# Reading a nanobody interface on YloU

Target, alkaline shock family protein YloU (possibly one domain of it): MTDSKHAPERPVPTSVLHDIRYADSVARAARSVPGVVRLQPGVVGLLRQFAAQAWERTTGTQAPDTAGVDVHLTADGHARVDVRIVVDINHQAAEVGAAVHHAATQAITDRPVTARVHIVDIDLEPIPARPPT

Starting design, a nanobody and the first baseline: QVQLVESGGGLVQVGGSLRLSCVVSGSIDDIRSIGWYRQAPGKRREMVADIGFTGLTLYAGSVKGRFTISRDNAKKTSYLQMNNVKPEDTGVYYCRLNSGRLYWGQGTQVTVSS

Every structure and ranking here is computed, and no experiment stands behind any of them. Residues are numbered sequentially along each chain, and the baseline is always the best design so far.

## Around the target's R31 and V37

What happens when a mutant combines I28→V and R32→Q in CDR1 with L102→F in CDR3?

Prediction: The mutant ranks far lower, so the baseline stays. There, the binder's R32 packs against the target's R31 despite their like charges, L102 rests on the target's V37 and E125, and I28 has no steady contact. The model finds no reliable placement for the mutant, so the contacts cannot say which substitution matters.

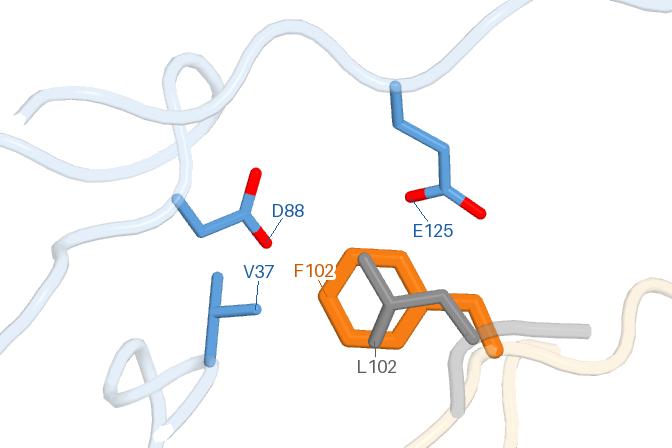
L102→F in the binder, near the target's V37, D88 and E125, with the old side chain gray, the new one orange and target residues blue. The close-ups each come from a single predicted structure, whose polar contacts are dashed; the discussion ignores those that don't recur across predictions.

What if R32→S in CDR1 joins F53→H in CDR2 and L102→T in CDR3?

Prediction: This one, too, is strongly disfavored by the calculation, and the baseline is kept. F53 only grazes the target's S32, so R32 and L102 have more contact to lose. Threonine is smaller and more polar than leucine, which may suit the target's V37 less well, but no dependable pose exists to test that.

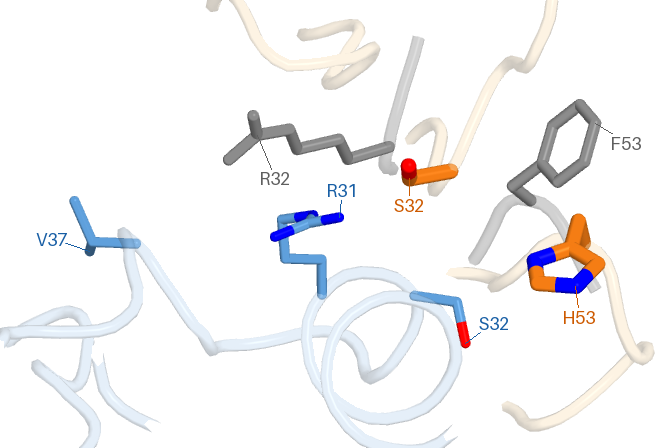
R32→S and F53→H in the binder, with the target's R31, S32 and V37.

## Around the target's P34

Can larger CDR2 side chains help, in a mutant with T54→Q, L56→F and L58→W?

Prediction: The modelled interface deteriorates, though the pose holds; the baseline is unchanged. F56 keeps the target's V33 and P34 and adds H102 and A103. W58 keeps P34, hydrogen-bonds to its backbone, and reaches H91, E95, V96 and A99. Q54 merely grazes S32, as T54 did, while the binder's Y37 loses its hydrogen bond to H91. The contacts don't explain the lower rank: more of them did not mean a better design.

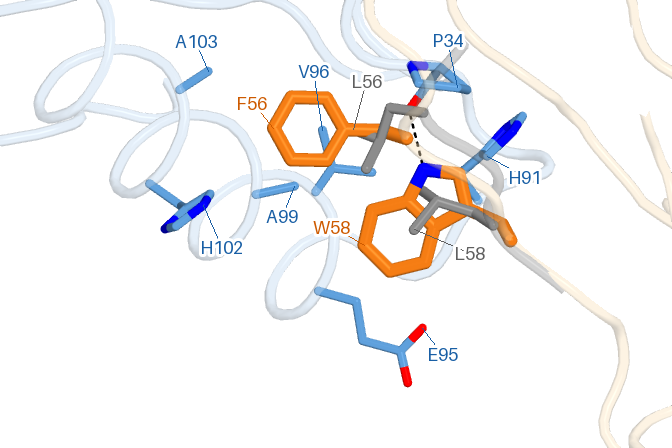
L58→W and L56→F in the binder, with the target's P34, H91, E95, V96, A99, H102 and A103.

How does the design take R32→L in CDR1, G52→F in CDR2 and L102→W in CDR3?

Prediction: It is predicted to diminish binding severely, and the baseline carries on. G52 lightly touches the target's S32 and P34, and phenylalanine puts a bulky ring where there was no side chain. Crowding is a plausible inference, but R32 and L102 changed as well, and the mutant has no trustworthy pose.

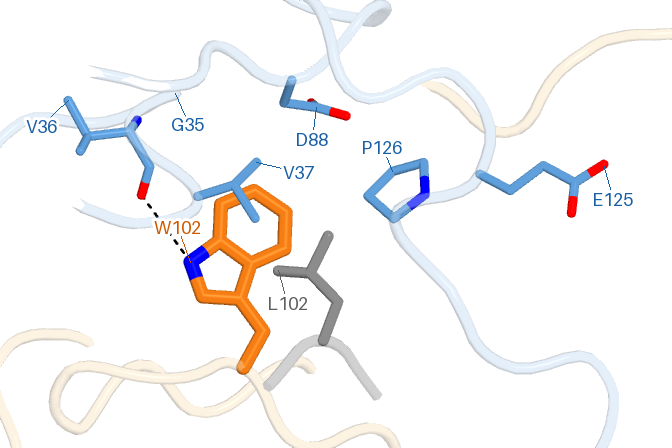
L102→W in the binder, with the target's G35, V36, V37, D88, E125 and P126.

What do S33→L in CDR1 and L56→Y plus L58→F in CDR2 do together?

Prediction: The mutant falls far down the ranking and is not carried forward. In the baseline, S33 grazes the target's P34, L56 packs on V33 and P34, and L58 packs on P34. All three replacements are bulkier, so overcrowding near P34 is possible. With the mutant's placement unsettled, none can be singled out.

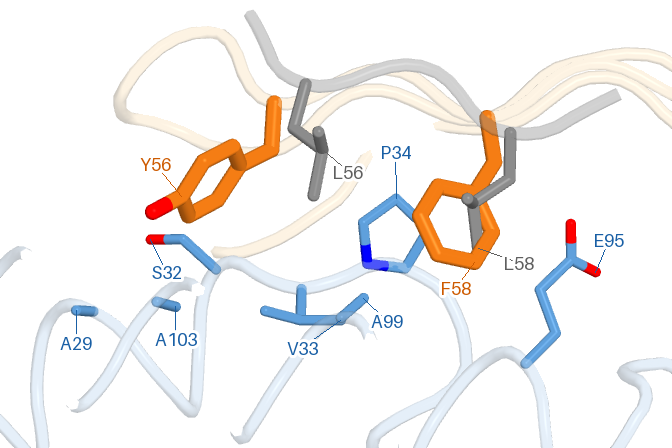
L56→Y and L58→F in the binder, with the target's A29, S32, V33, P34, E95, A99 and A103.

## From P34 toward E95 and V96

Does F53→I plus L56→T in CDR2 work alongside L102→F in CDR3?

Prediction: The mutant ranks higher and becomes the new baseline. T56 still packs on the target's P34 but gives up V33; F102 holds V37 but gives up E125; I53 grazes S32 as F53 did. The unchanged L58 gains V96, while Y37 loses its hydrogen bond to H91. A nonpolar ring at 102 plausibly suits V37, yet the contacts explain the gain only in part, and the three substitutions share it.

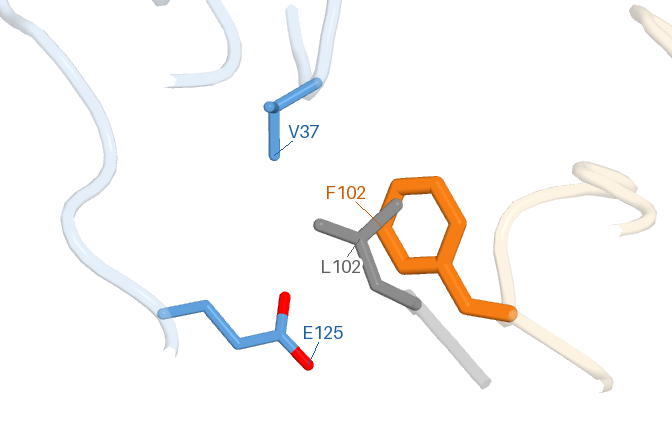
L102→F in the binder, with the target's V37 and E125.

Would changed charges help, with R32→D in CDR1 and D50→E plus Y59→K in CDR2?

Prediction: The calculation heavily disfavors this mutant, and the baseline remains. An acid near the target's R31 and a lysine near its E95 sound attractive on paper. But D50 already packs on P34 and hydrogen-bonds to H91, and glutamate, with the same charge, is longer. That extra length may not fit, though no reliable pose shows it.

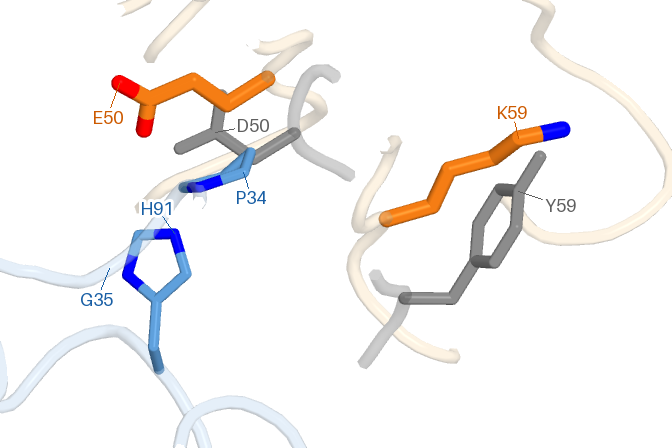
D50→E and Y59→K in the binder, with the target's P34, G35 and H91.

What follows from I51→V, L58→Y and Y59→V, all in CDR2?

Prediction: Binding is predicted to drop sharply, so the baseline stands. This time the contacts are visible. Y58 leaves the target's P34 and V96 for H91, Q92 and E95, and hydrogen-bonds to the backbone of Q92. V59 loses a slight touch on E95, and V51 still grazes P34. The new hydrogen bond evidently does not make up for the overall change, perhaps because nonpolar contact with P34 and V96 is gone.

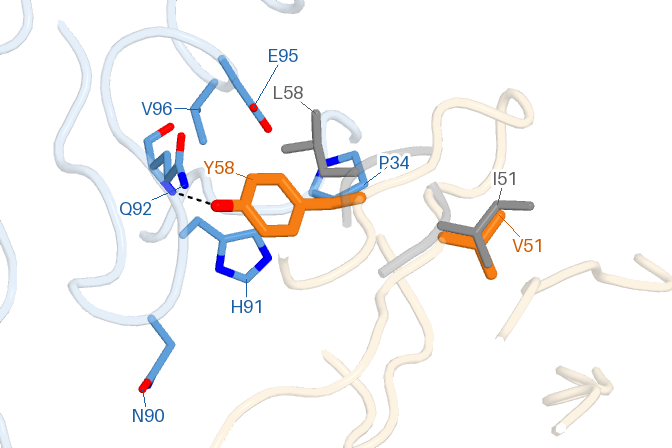
L58→Y and I51→V in the binder, with the target's P34, N90, H91, Q92, E95 and V96.

## CDR1 and CDR2 beside S32 and P34

How does a mutant with R32→L in CDR1 and G52→Q plus L58→K in CDR2 fare?

Prediction: It lands far below the baseline, which is retained. L58 packs on the target's P34 and V96, a nonpolar pair that offers little to lysine's charge. That is a reasonable suspicion rather than a finding, since R32 and G52 change too and the model reaches no firm pose.

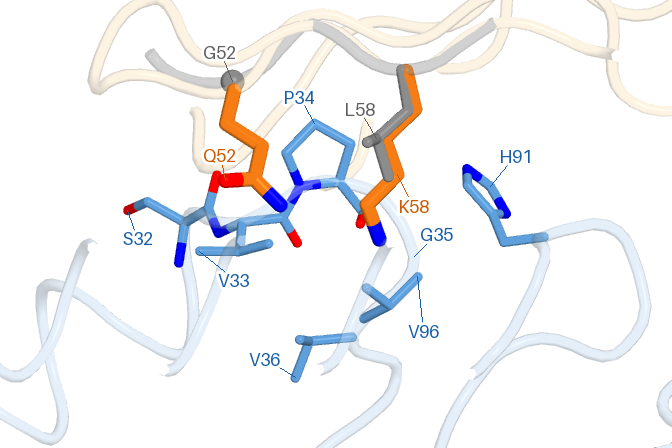
L58→K and G52→Q in the binder, laid onto the earlier design's pose, with the target's S32, V33, P34, G35, V36, H91 and V96.

What if S33→T in CDR1 meets L58→F in CDR2 and S99→A in CDR3?

Prediction: The modelled interface improves, and this mutant is the new baseline. T33 now packs on the target's P34, which S33 only grazed. F58 keeps P34 and V96 and adds E95. Residue 99 has no steady contact before or after. A larger nonpolar side chain at 58 plausibly suits P34 and V96, but L58→F also appeared in the failing mutant with S33→L and L56→Y, so its company matters.

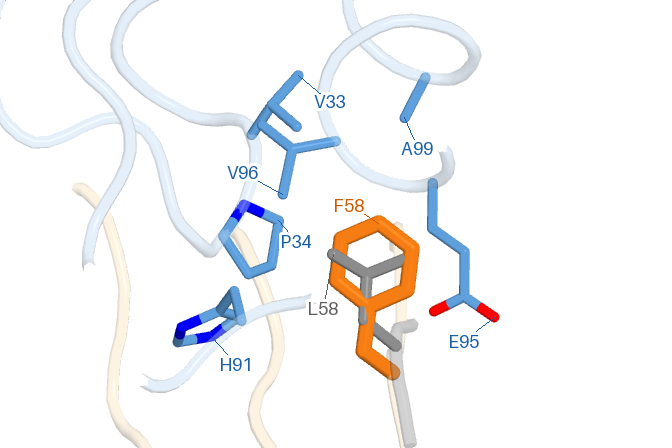
L58→F in the binder, with the target's V33, P34, H91, E95, V96 and A99.

Can T33→I in CDR1, G52→L in CDR2 and F102→R in CDR3 improve on that?

Prediction: No, the mutant ranks far lower and the baseline holds. F102 packs on the target's V37, and arginine would bring charge to that nonpolar side chain, a likely mismatch. T33 and G52, both near P34, change at the same time, and the pose is too uncertain to divide the blame.

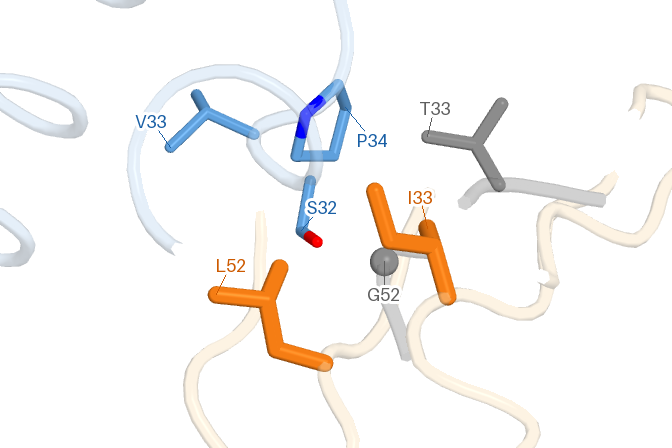
T33→I and G52→L in the binder, with the target's S32, V33 and P34.

What does a mutant with R32→H in CDR1 and D50→L plus G52→M in CDR2 lose?

Prediction: It is predicted to bind much more weakly, leaving the baseline in place. D50 packs on the target's P34 and H91 and hydrogen-bonds to H91. Leucine's side chain cannot make that hydrogen bond, which may contribute. The other two substitutions could matter as much, as no confident placement emerges.

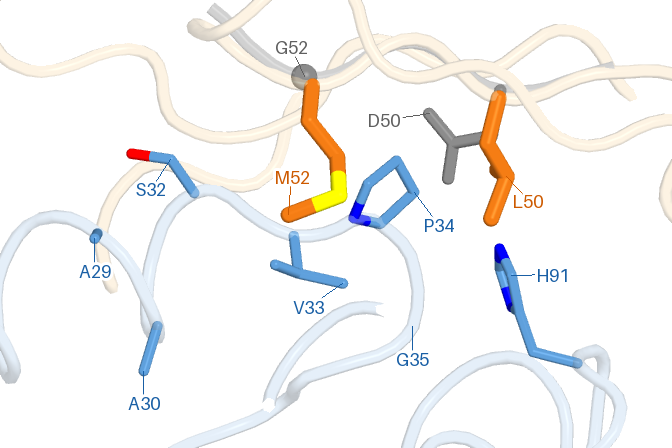
D50→L and G52→M in the binder, laid onto the earlier design's pose, with the target's A29, A30, S32, V33, P34, G35 and H91.

Are gentler changes tolerated, such as R32→N in CDR1 with G52→S and F58→Y in CDR2?

Prediction: The score-keeping is harsh here as well: far lower, with no change of baseline. F58 packs on the target's P34, E95 and V96, and tyrosine adds a polar hydroxyl to the ring. That may suit the nonpolar part less, but the contacts of the mutant are unresolved.

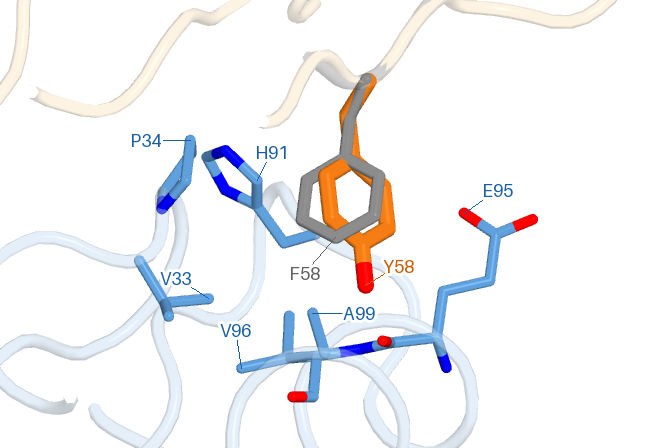
F58→Y in the binder, laid onto the earlier design's pose, with the target's V33, P34, H91, E95, V96 and A99.

## Near P34, H91 and D88

What if R32→Q and T33→S in CDR1 come with F58→L in CDR2?

Prediction: The mutant drops far down, and the baseline is untouched. The binder moves to a different pose: Q32 packs on the target's D65 and hydrogen-bonds to its backbone, S33 packs on R28, and L58 on R28, A29 and A107. Serine 33 and leucine 58 both belonged to the previous baseline, so suspicion leans toward the loss of arginine at 32, without proof.

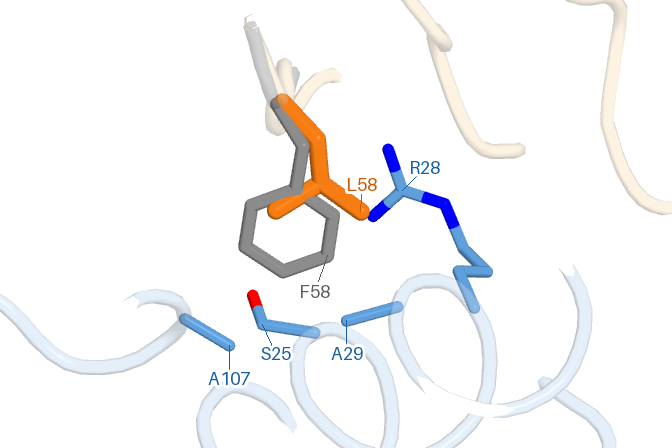
F58→L in the binder, with the old binder laid onto the new pose, and the target's S25, R28, A29 and A107.

How do T33→Q in CDR1, I51→Y in CDR2 and N98→R in CDR3 combine?

Prediction: They are strongly disfavored, and the baseline survives. N98 hydrogen-bonds to the backbone of the target's V36, and the much larger, charged arginine may not preserve that contact. T33 also gives up its place on P34, while I51 had only grazed it. The model offers no reliable pose to separate them.

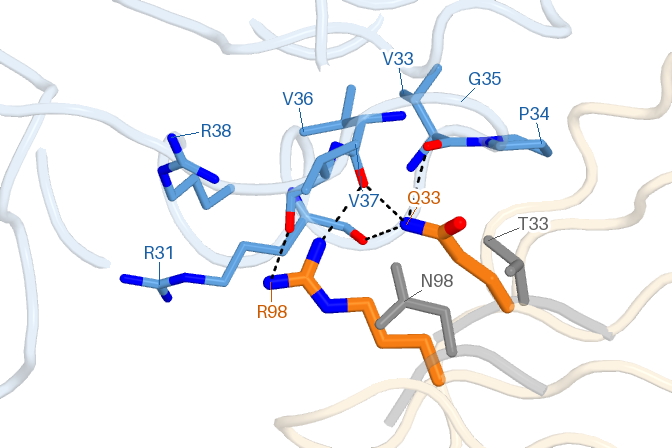
T33→Q and N98→R in the binder, with the target's R31, V33, P34, G35, V36, V37 and R38.

Finally for these polar contacts, what do D50→E and F58→W in CDR2 do with R96→N in CDR3?

Prediction: The mutant ranks far lower, and the baseline is kept. R96 forms a salt bridge with the target's D88; asparagine has no charge, so it cannot. That is a likely cost, but D50 and F58 change too, and the pose is unsettled.

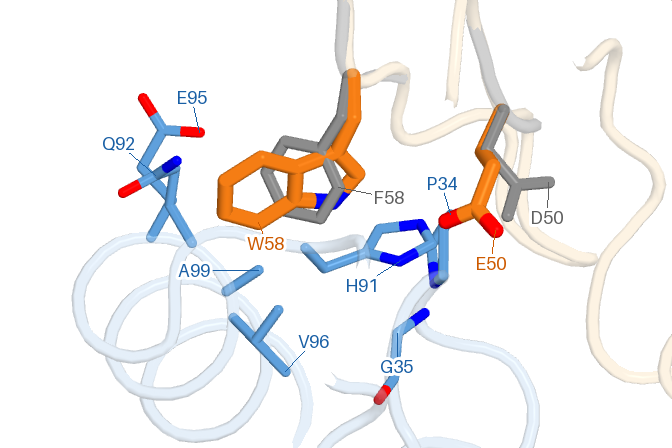
F58→W and D50→E in the binder, laid onto the earlier design's pose, with the target's P34, G35, H91, Q92, E95, V96 and A99.

## The whole interface

The overall best is the mutant that brought in S33→T, L58→F and S99→A on top of F53→I, L56→T and L102→F. It ranks far higher than the starting design.

Best design: QVQLVESGGGLVQVGGSLRLSCVVSGSIDDIRTIGWYRQAPGKRREMVADIGITGTTFYAGSVKGRFTISRDNAKKTSYLQMNNVKPEDTGVYYCRLNAGRFYWGQGTQVTVSS

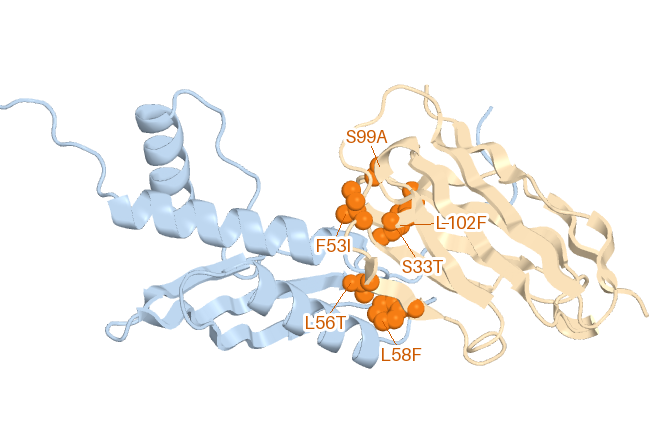
The whole final complex, with the target pale blue, the binder pale orange and the side chains that differ from the start as orange spheres.

## What this target wants from a binder

The predictions favor a nonpolar patch framed by polar contacts. At binder position 58, phenylalanine against the target's P34, E95 and V96 does best; tyrosine, tryptophan, lysine and a return to leucine all appear in lower-ranked mutants. At 102, phenylalanine on V37 is in the best design, while threonine, tryptophan and arginine appear only in failures. Near P34, small threonines at 33 and 56 are favored over the bulkier residues tried.

The polar positions look best left alone: D50 for H91, R96 for D88 and N98 for V36's backbone. G52 is also best kept, since every replacement, from serine to phenylalanine, sits in a far lower mutant. So does every replacement of R32, even though its charge matches that of the target's R31.

These lessons keep their doubt, because substitutions always came in threes. Phenylalanine at 58 and at 102 each failed in one combination and succeeded in another. Avoid judging a design by its number of contacts, and test single substitutions before trusting any one cause.